# Side-chain changes in a nanobody against UPF0235 protein OCH239_11785

The starting design is a 126-residue nanobody (VHH) that sits against a strand and the adjoining loop of its target, the UPF0235 protein OCH239_11785 from Alphaproteobacteria. All structures here are predictions, and the binding outcomes are computed from their interfaces rather than measured.

Target sequence: MKPPDLSHLAQPGSTLSLRVTPRASRDAVEETAAGLKVRVTAPPEDGKANAAVQKLLAKALGIAKTRLTLIAGQTSRDKVFRID

Starting design: QVQLVESGGGLVQAGGSLRLSCAASGNILSEGAMGWYRQTPGSQRELVATINSDKGNFAGNTNYVDSVKGRFTISGDNAKNTVYLQMSSLKPEDTAVYYCNLLQYDPRTKKVSDYWGQGTQVTVSS

This is the structural model for those sequences.
Amino acid sequence: MKPPDLSHLAQPGSTLSLRVTPRASRDAVEETAAGLKVRVTAPPEDGKANAAVQKLLAKALGIAKTRLTLIAGQTSRDKVFRID
Amino acid sequence: QVQLVESGGGLVQAGGSLRLSCAASGNILSEGAMGWYRQTPGSQRELVATINSDKGNFAGNTNYVDSVKGRFTISGDNAKNTVYLQMSSLKPEDTAVYYCNLLQYDPRTKKVSDYWGQGTQVTVSS
């Protein structure tokens, strides 16, 4: 399944706040009025969910993964990424 | 209010190794990331590697540019506010000025502060 087109959010220097659900049945990204919701099948342990979230988010934004830096919420479902 | 001091650069033959260090001092917030960027004359700075911090510990998720995967390793020392870049199997194309970067996130204001070191030269001869 193709992720939604979030390229309008890929402004350099900006931040994205996400609500993440690990161990989901499917990977998904959804833009809602309350912000971005991201579901990943990956478990939360050992940074696995964070890596899956970065990959999925990069695809939705249409940017290289290396432009996304997790800056908050390493062990929290509420995460913030910086876009380079 | 925050200072970053890099060390460990120098001249090395291809195939060799170097370890860069970046020590942060000042008001270090609990959330953010540290990383290494590099730049050659006439080019933009390029990300090399990052490691995020949580609760003041630089031991979280890492991120690498594809050209250094398997050769470079970023790590942190929780007690010293220091991150390292272990560079192995160095190639002439790794020659650049390497800059340490700190991103700090304030959840109350939702603002990000960027801090940069002075840069350290890495030169890899053939």

Residues are numbered sequentially along each chain, without an antibody numbering scheme. All three binding loops (CDRs) take part. In CDR1, Gly32 makes a backbone-to-backbone hydrogen bond with target Ile71, while Glu31 rests on target Ala72 and bonds to the backbone of target Gly73. In CDR2, Asn52 lies against the target's Leu70 and Gln74 and bonds to the latter, and Asp54 bonds to target Thr75. In CDR3, Leu103 and Tyr105 cover a largely nonpolar patch around target Ile71, and Asp114 forms a salt bridge with target Arg82.

The framework adds hydrogen bonds from Tyr37 to target Asp84, from Asn61 to the target's Gly47 and Asn50, and from Asn63 to the backbone of target Leu68. Binder Lys69 sits near another positive charge, target Lys65. Each mutant is made from the running best and compared with it, beginning with this design.

Mutant 1. Val112→Tyr in CDR3 is predicted to diminish binding greatly. The valine only grazes the target's Thr15, Ile71 and Arg82, and with tyrosine the nanobody cannot be placed reliably. A light contact need not mean spare room, and the ring may be too large for this spot.

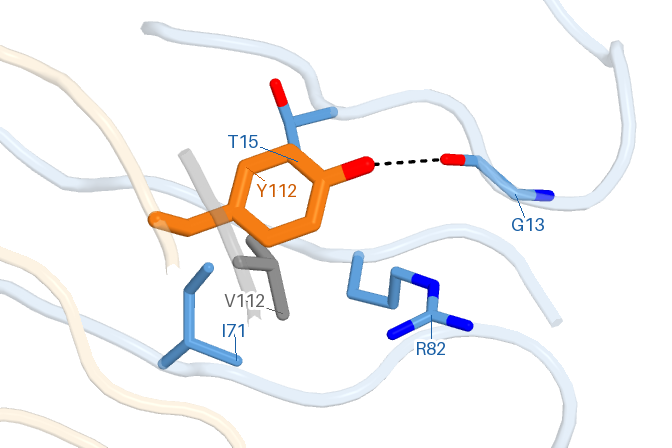
Val112→Tyr beside target Thr15, Ile71 and Arg82, with the old side chain in gray, the new one in orange and target residues in blue. The close-ups each come from a single predicted structure, whose polar contacts are dashed; the discussion ignores those that don't recur across predictions.

Mutant 2. Tyr105→Phe in CDR3 leaves computed binding about level. Both rings lie against the target's Ile71, Ala72 and Val80. Since only the hydroxyl is removed, the nonpolar ring appears to be what this greasy patch uses. The substitution is not carried forward.

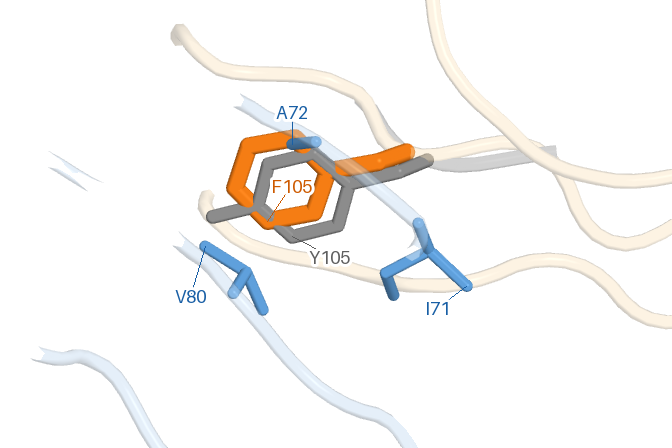
Tyr105→Phe with target Ile71, Ala72 and Val80.

Mutant 3. When Tyr105→Phe is combined with Val112→Tyr, computed binding goes down sharply. Both original residues sit near target Ile71, but no dependable arrangement emerges for their replacements. The single mutants point to Tyr112 as the likely cause, since it gives a similar loss alone and Phe105 does not.

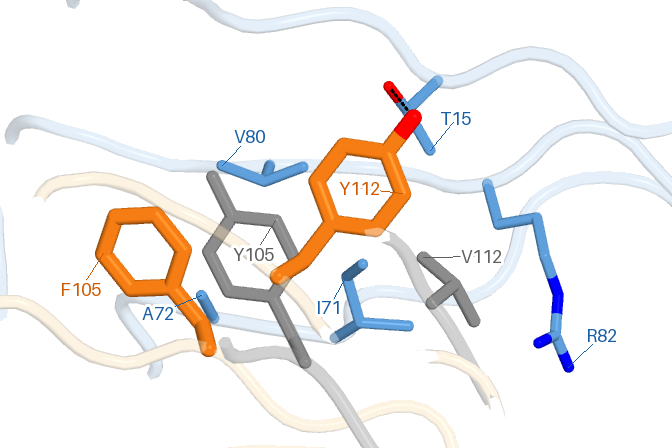
Tyr105→Phe and Val112→Tyr with target Thr15, Ile71, Ala72, Val80 and Arg82.

Mutant 4. Asp54→Tyr in CDR2 makes little difference to predicted binding. Like the aspartate, the tyrosine touches target Gln74 and hydrogen-bonds to target Thr75. It also leans on that threonine, while binder Val112 settles onto target Ile71. The negative charge seems dispensable here, and the added contact brings no clear benefit.

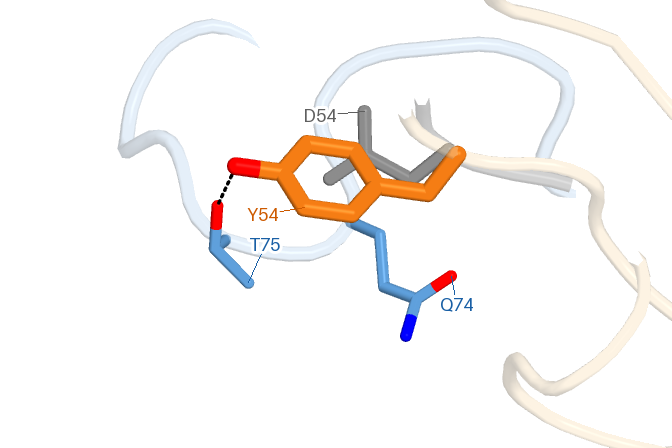
Asp54→Tyr with target Gln74 and Thr75.

Mutant 5. Gly32→Trp in CDR1 and Asn52→Trp in CDR2 together bring a large predicted loss. The original residues hydrogen-bond to the target's Ile71 and Gln74, respectively, and the mutant's position is too uncertain to assign contacts. Two bulky rings may crowd the target strand, though neither can be blamed individually.

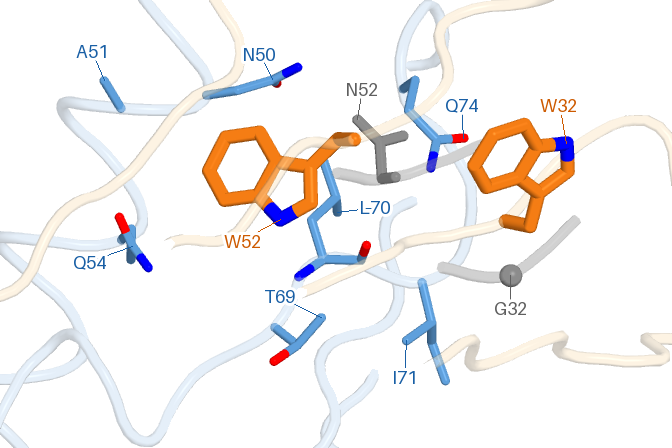
Gly32→Trp and Asn52→Trp with target residues including Thr69, Leu70, Ile71 and Gln74.

Mutant 6. With Gly32→Met in CDR1 and Ala59→Thr in CDR2, computed binding holds steady. Methionine only brushes target Ile71, and the glycine's backbone bond disappears. Thr59 touches and hydrogen-bonds to target Gln74, whereas alanine has no lasting contact. Binder Asn52 stops resting on that glutamine, and binder Val112 gains contact with the target's Thr15 and Ile71. These changes may roughly cancel.

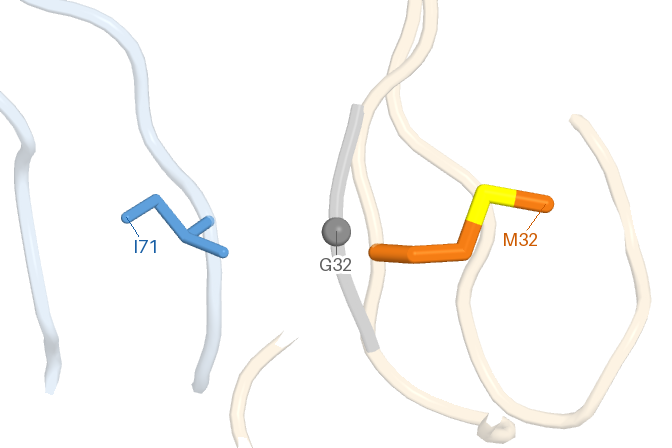
Gly32→Met with target Ile71.

Mutant 7. Gly32→Tyr alone is also predicted to leave binding about the same. The backbone bond to target Ile71 again gives way to a glancing touch, and binder Val112 and Asn52 shift as in mutant 6, so those shifts do not require Thr59. Position 32 apparently accepts some large side chains without making much use of them.

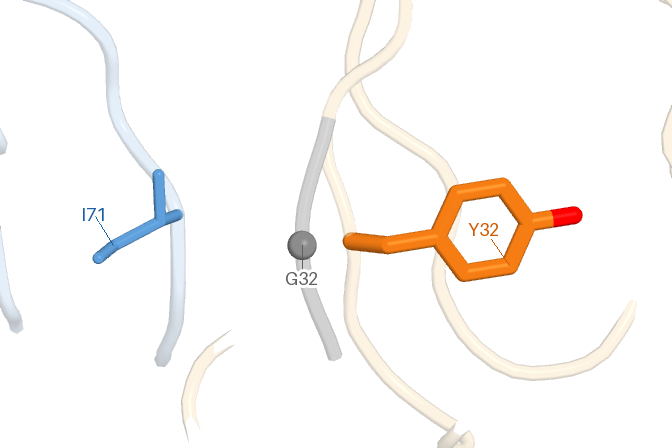
Gly32→Tyr with target Ile71.

Mutant 8. Ala33→Val in CDR1 plus Tyr105→Met in CDR3 yields no clear change in computed binding. Alanine skims the target strand from Thr69 to Ile71, whereas valine presses on Thr69. Methionine keeps the ring's contacts with target Ala72 and Val80 but not Ile71, which binder Val112 now meets. Binder Ser53 and Asn63 gain hydrogen bonds to the target's Gln74 and Gln54, while binder Asp54 loses its contacts and Asn52 leaves target Leu70. The interface seems rearranged to no net advantage.

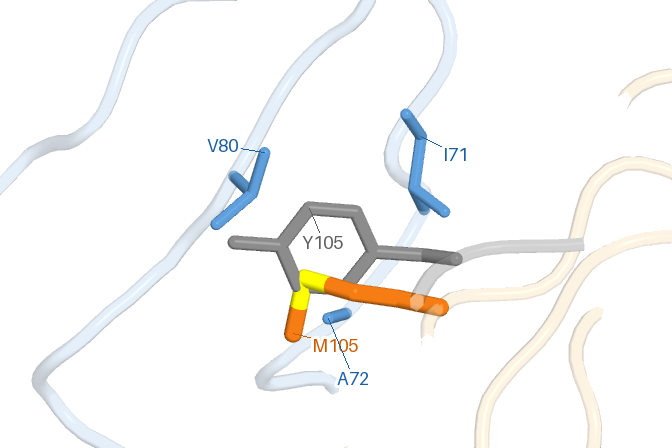
Tyr105→Met with target Ile71, Ala72 and Val80.

Mutant 9. Leu103→Pro and Val112→Ser, both in CDR3, are predicted to diminish binding. Leucine lies across the target's Thr69, Ile71 and Arg82, with valine at the edge of that patch, and the mutant gives no trustworthy complex. Proline constrains the backbone and serine removes nonpolar surface, so either could be responsible.

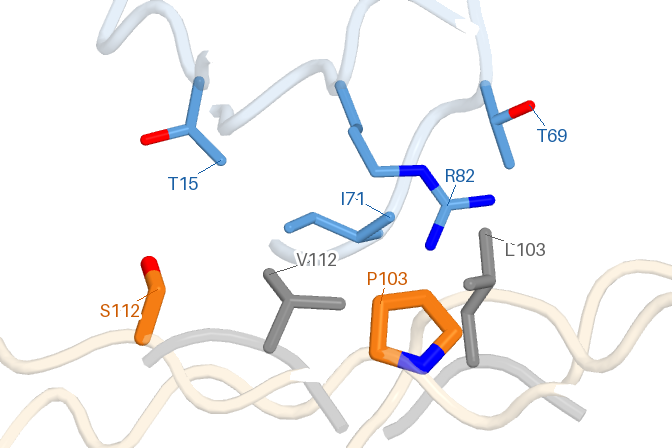
Leu103→Pro and Val112→Ser with target Thr15, Thr69, Ile71 and Arg82.

Mutant 10. Ala59→Thr by itself leaves predicted binding essentially unchanged. Neither residue keeps in contact with the target. The bond to target Gln74 in mutant 6 may therefore depend on the accompanying substitution.

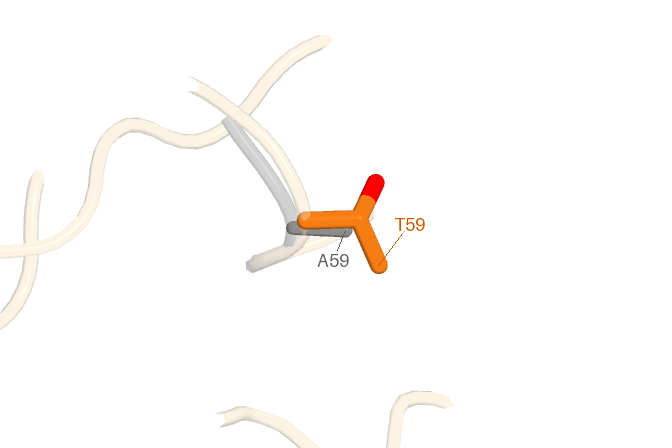
Ala59→Thr, with no target residue near enough to be drawn.

Mutant 11. The CDR3 pair Tyr105→Leu and Asp114→Tyr sends computed binding far down. It removes both the ring on the target's Ile71, Ala72 and Val80 and the charge paired with target Arg82, and the new contacts cannot be read with confidence. Losing the salt bridge is a plausible contributor, but the two substitutions are not separated.

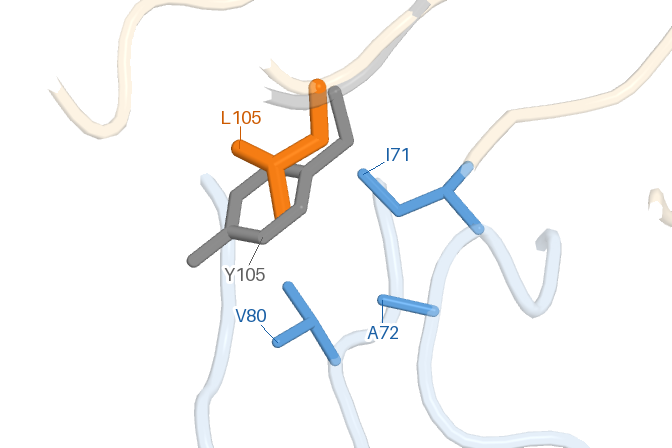
Tyr105→Leu laid onto the earlier design's pose, with target Ile71, Ala72 and Val80.

Mutant 12. Ala33→Leu in CDR1 with Thr50→Tyr in CDR2 produces a large predicted loss. Both original side chains are small and lightly touch target Thr69, and the mutant finds no convincing placement. Enlarging two residues that face the same spot may overfill it.

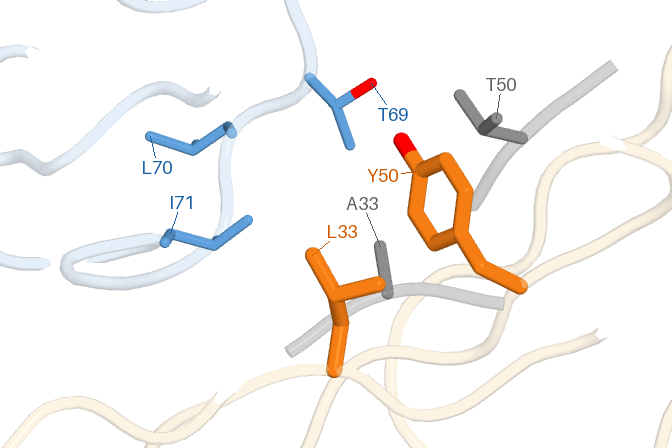
Ala33→Leu and Thr50→Tyr with target Thr69, Leu70 and Ile71.

Mutant 13. With Leu103→Phe in CDR3, computed binding goes down. Phenylalanine keeps leucine's contacts with the target's Ile71 and Arg82 but loses Thr69. That one contact may not be the explanation: a flat, rigid ring could simply fit this surface less well than a branched chain, although both are hydrophobic.

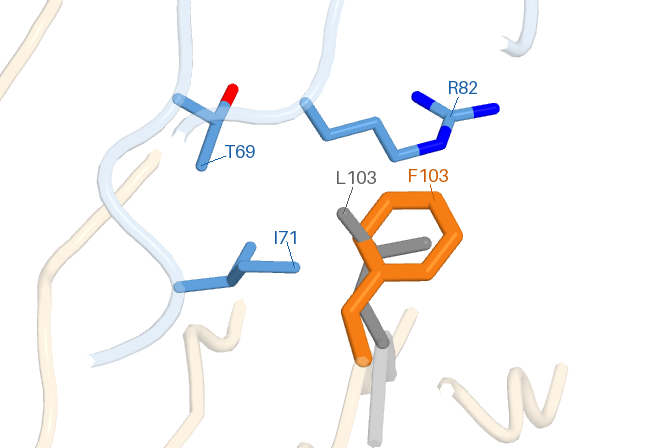
Leu103→Phe with target Thr69, Ile71 and Arg82.

Mutant 14. Thr50→His in CDR2 and Leu103→Tyr in CDR3 keep predicted binding about even. Histidine rests on and hydrogen-bonds to target Thr69, which threonine hardly reaches. Tyrosine, like phenylalanine, leaves that residue, but adds hydrogen bonds to the target's Arg82 and Asp84. Binder Val112 meets target Thr15 and Ile71, while binder Asp114 loses its salt bridge. The new contacts may offset the ring's poorer fit and the missing bridge. The starting design remains the running best.

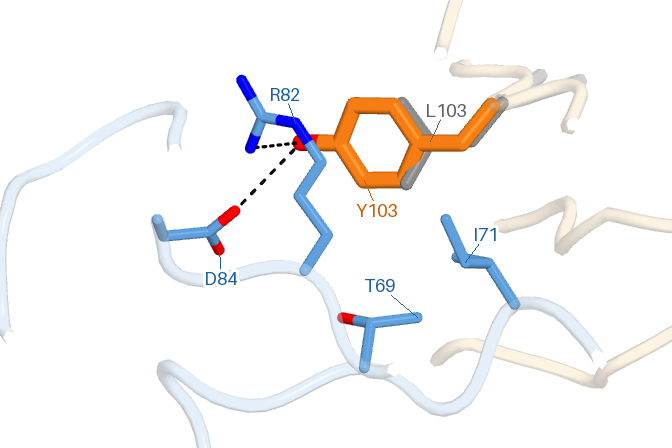
Leu103→Tyr with target Thr69, Ile71, Arg82 and Asp84.

Mutant 15. Ser53→Arg in CDR2 is predicted to boost binding greatly, and this mutant becomes the running best. Serine has no consistent target contact and arginine only grazes target Ile71, so direct contacts do not explain the gain. Nearby, binder Ala59 now touches target Gln74 and makes a backbone hydrogen bond with it, and binder Asn61 settles on target Leu70. In exchange, Asn52 no longer rests on target Gln74, Asp54 loses its bond to target Thr75, and Leu103 leaves target Thr69. Arginine may act indirectly, by changing how CDR2 is seated.

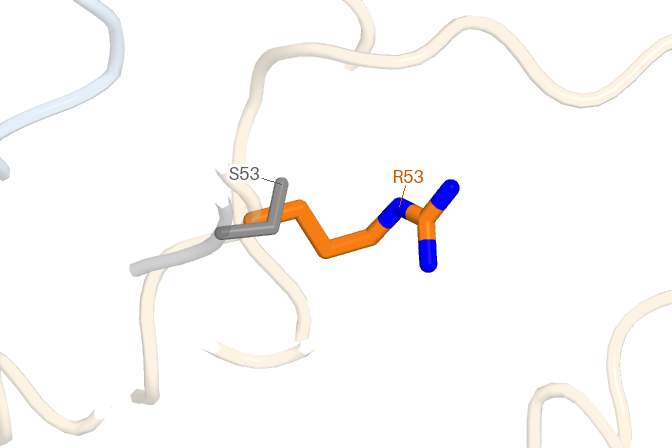
Ser53→Arg, with no target residue near enough to be drawn.

Mutant 16. Adding Ala33→Asn in CDR1 to the Arg53 design causes a large predicted loss. Where alanine makes faint contact, asparagine presses on the target's Thr69 and Ile71 and bonds to the Leu70 backbone. Binder Asn52 switches its hydrogen bond from target Gln74 to the backbone of that same leucine, Asn61 moves from target Leu70 to Gln74, and Asn63 loses a bond to target Gln54. Binder Leu47 also meets target Thr66. The new contacts seem to come at the expense of a more favorable arrangement, and burying a polar amide may add to the cost.

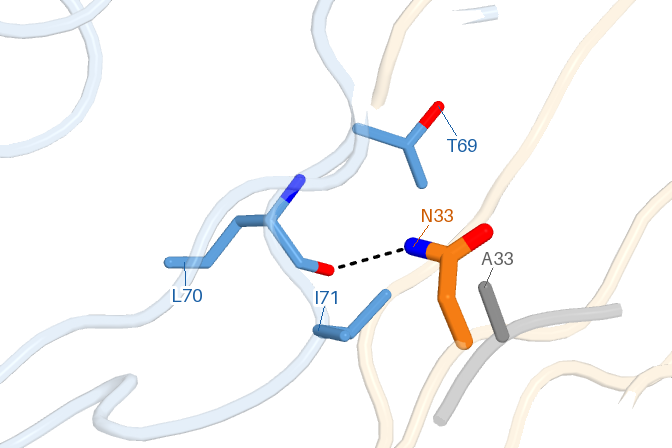
Ala33→Asn with target Thr69, Leu70 and Ile71.

Mutant 17. With Tyr105→Phe and Asp114→Glu in CDR3, computed binding goes up, and both join Arg53 in the running best. Phenylalanine covers the same target residues as tyrosine, and glutamate preserves the salt bridge with target Arg82. Binder Leu103 gains contact with target Ile71, and binder Lys69 is no longer close to target Lys65. Glutamate's extra reach may let the bridge form in a more comfortable pose. Phe105 is neutral in mutant 2, which hints at Glu114, but neither is tested alone alongside Arg53, so the credit belongs to the pair.

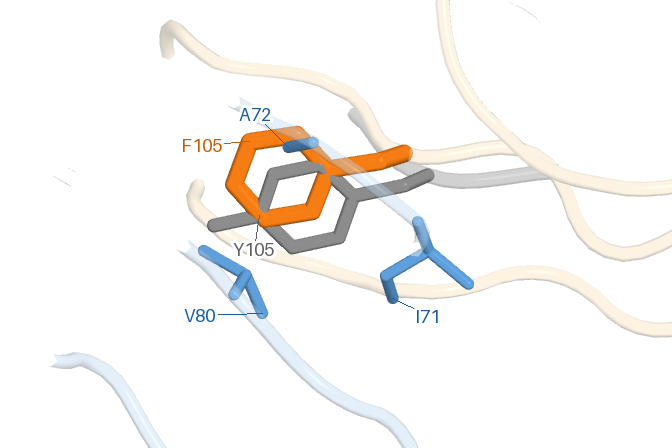
Tyr105→Phe with target Ile71, Ala72 and Val80.

Mutant 18. Asn52→Asp in CDR2 and Leu103→Trp in CDR3 are predicted to diminish binding severely. In the running best, asparagine bonds to target Gln74 and leucine lies against target Ile71 and Arg82; the mutant has no reliable bound structure. Aspartate swaps a hydrogen-bond donor for a charge, and tryptophan adds considerable bulk. Either or both may disrupt the fit, and neither is kept.

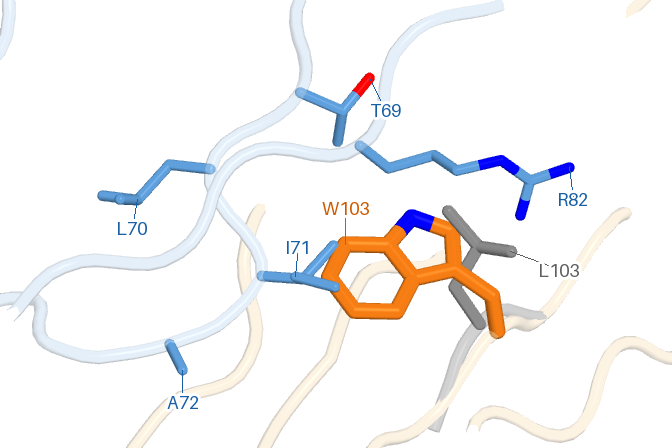
Leu103→Trp laid onto the earlier design's pose, with target Thr69, Leu70, Ile71, Ala72 and Arg82.

The overall best is mutant 17, carrying Ser53→Arg, Tyr105→Phe and Asp114→Glu. It shows a large predicted gain over the start, and its interface is modelled with confidence.

Final design: QVQLVESGGGLVQAGGSLRLSCAASGNILSEGAMGWYRQTPGSQRELVATINRDKGNFAGNTNYVDSVKGRFTISGDNAKNTVYLQMSSLKPEDTAVYYCNLLQFDPRTKKVSEYWGQGTQVTVSS

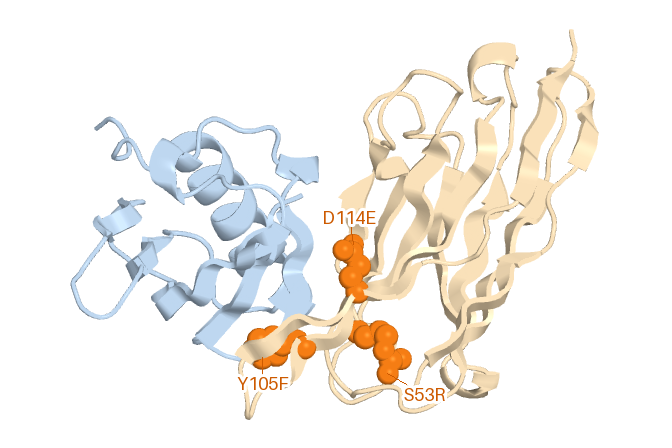
The whole final complex, with the target in pale blue, the binder in pale orange and the side chains that differ from the start as orange spheres.

Against this target, the predictions favor a binder that covers the patch around target Ile71 with well-sized nonpolar side chains: leucine at 103, a ring such as phenylalanine at 105, and compact valine at 112. Beside them, they favor an acidic residue at 114 facing target Arg82, with glutamate doing best in the company of Phe105. Polar contacts complete the interface. Binder Glu31 and Gly32 hold the target's backbone, Asn52 and the Ala59 backbone engage target Gln74, Tyr37 meets target Asp84, and Asn63 reaches the target's Gln54 and Leu68. Arginine at binder position 53 gives the largest predicted gain despite scarcely touching the target.

The predictions argue against tyrosine at binder position 112, asparagine at 33 and phenylalanine at 103. They also disfavor adding bulk at 32 and 52 together or at 33 and 50 together, as well as the pairs Pro103 with Ser112, Leu105 with Tyr114, and Asp52 with Trp103. Positions 32 and 54 accept tyrosine without clear benefit, so added contact alone is a poor guide to better predicted binding.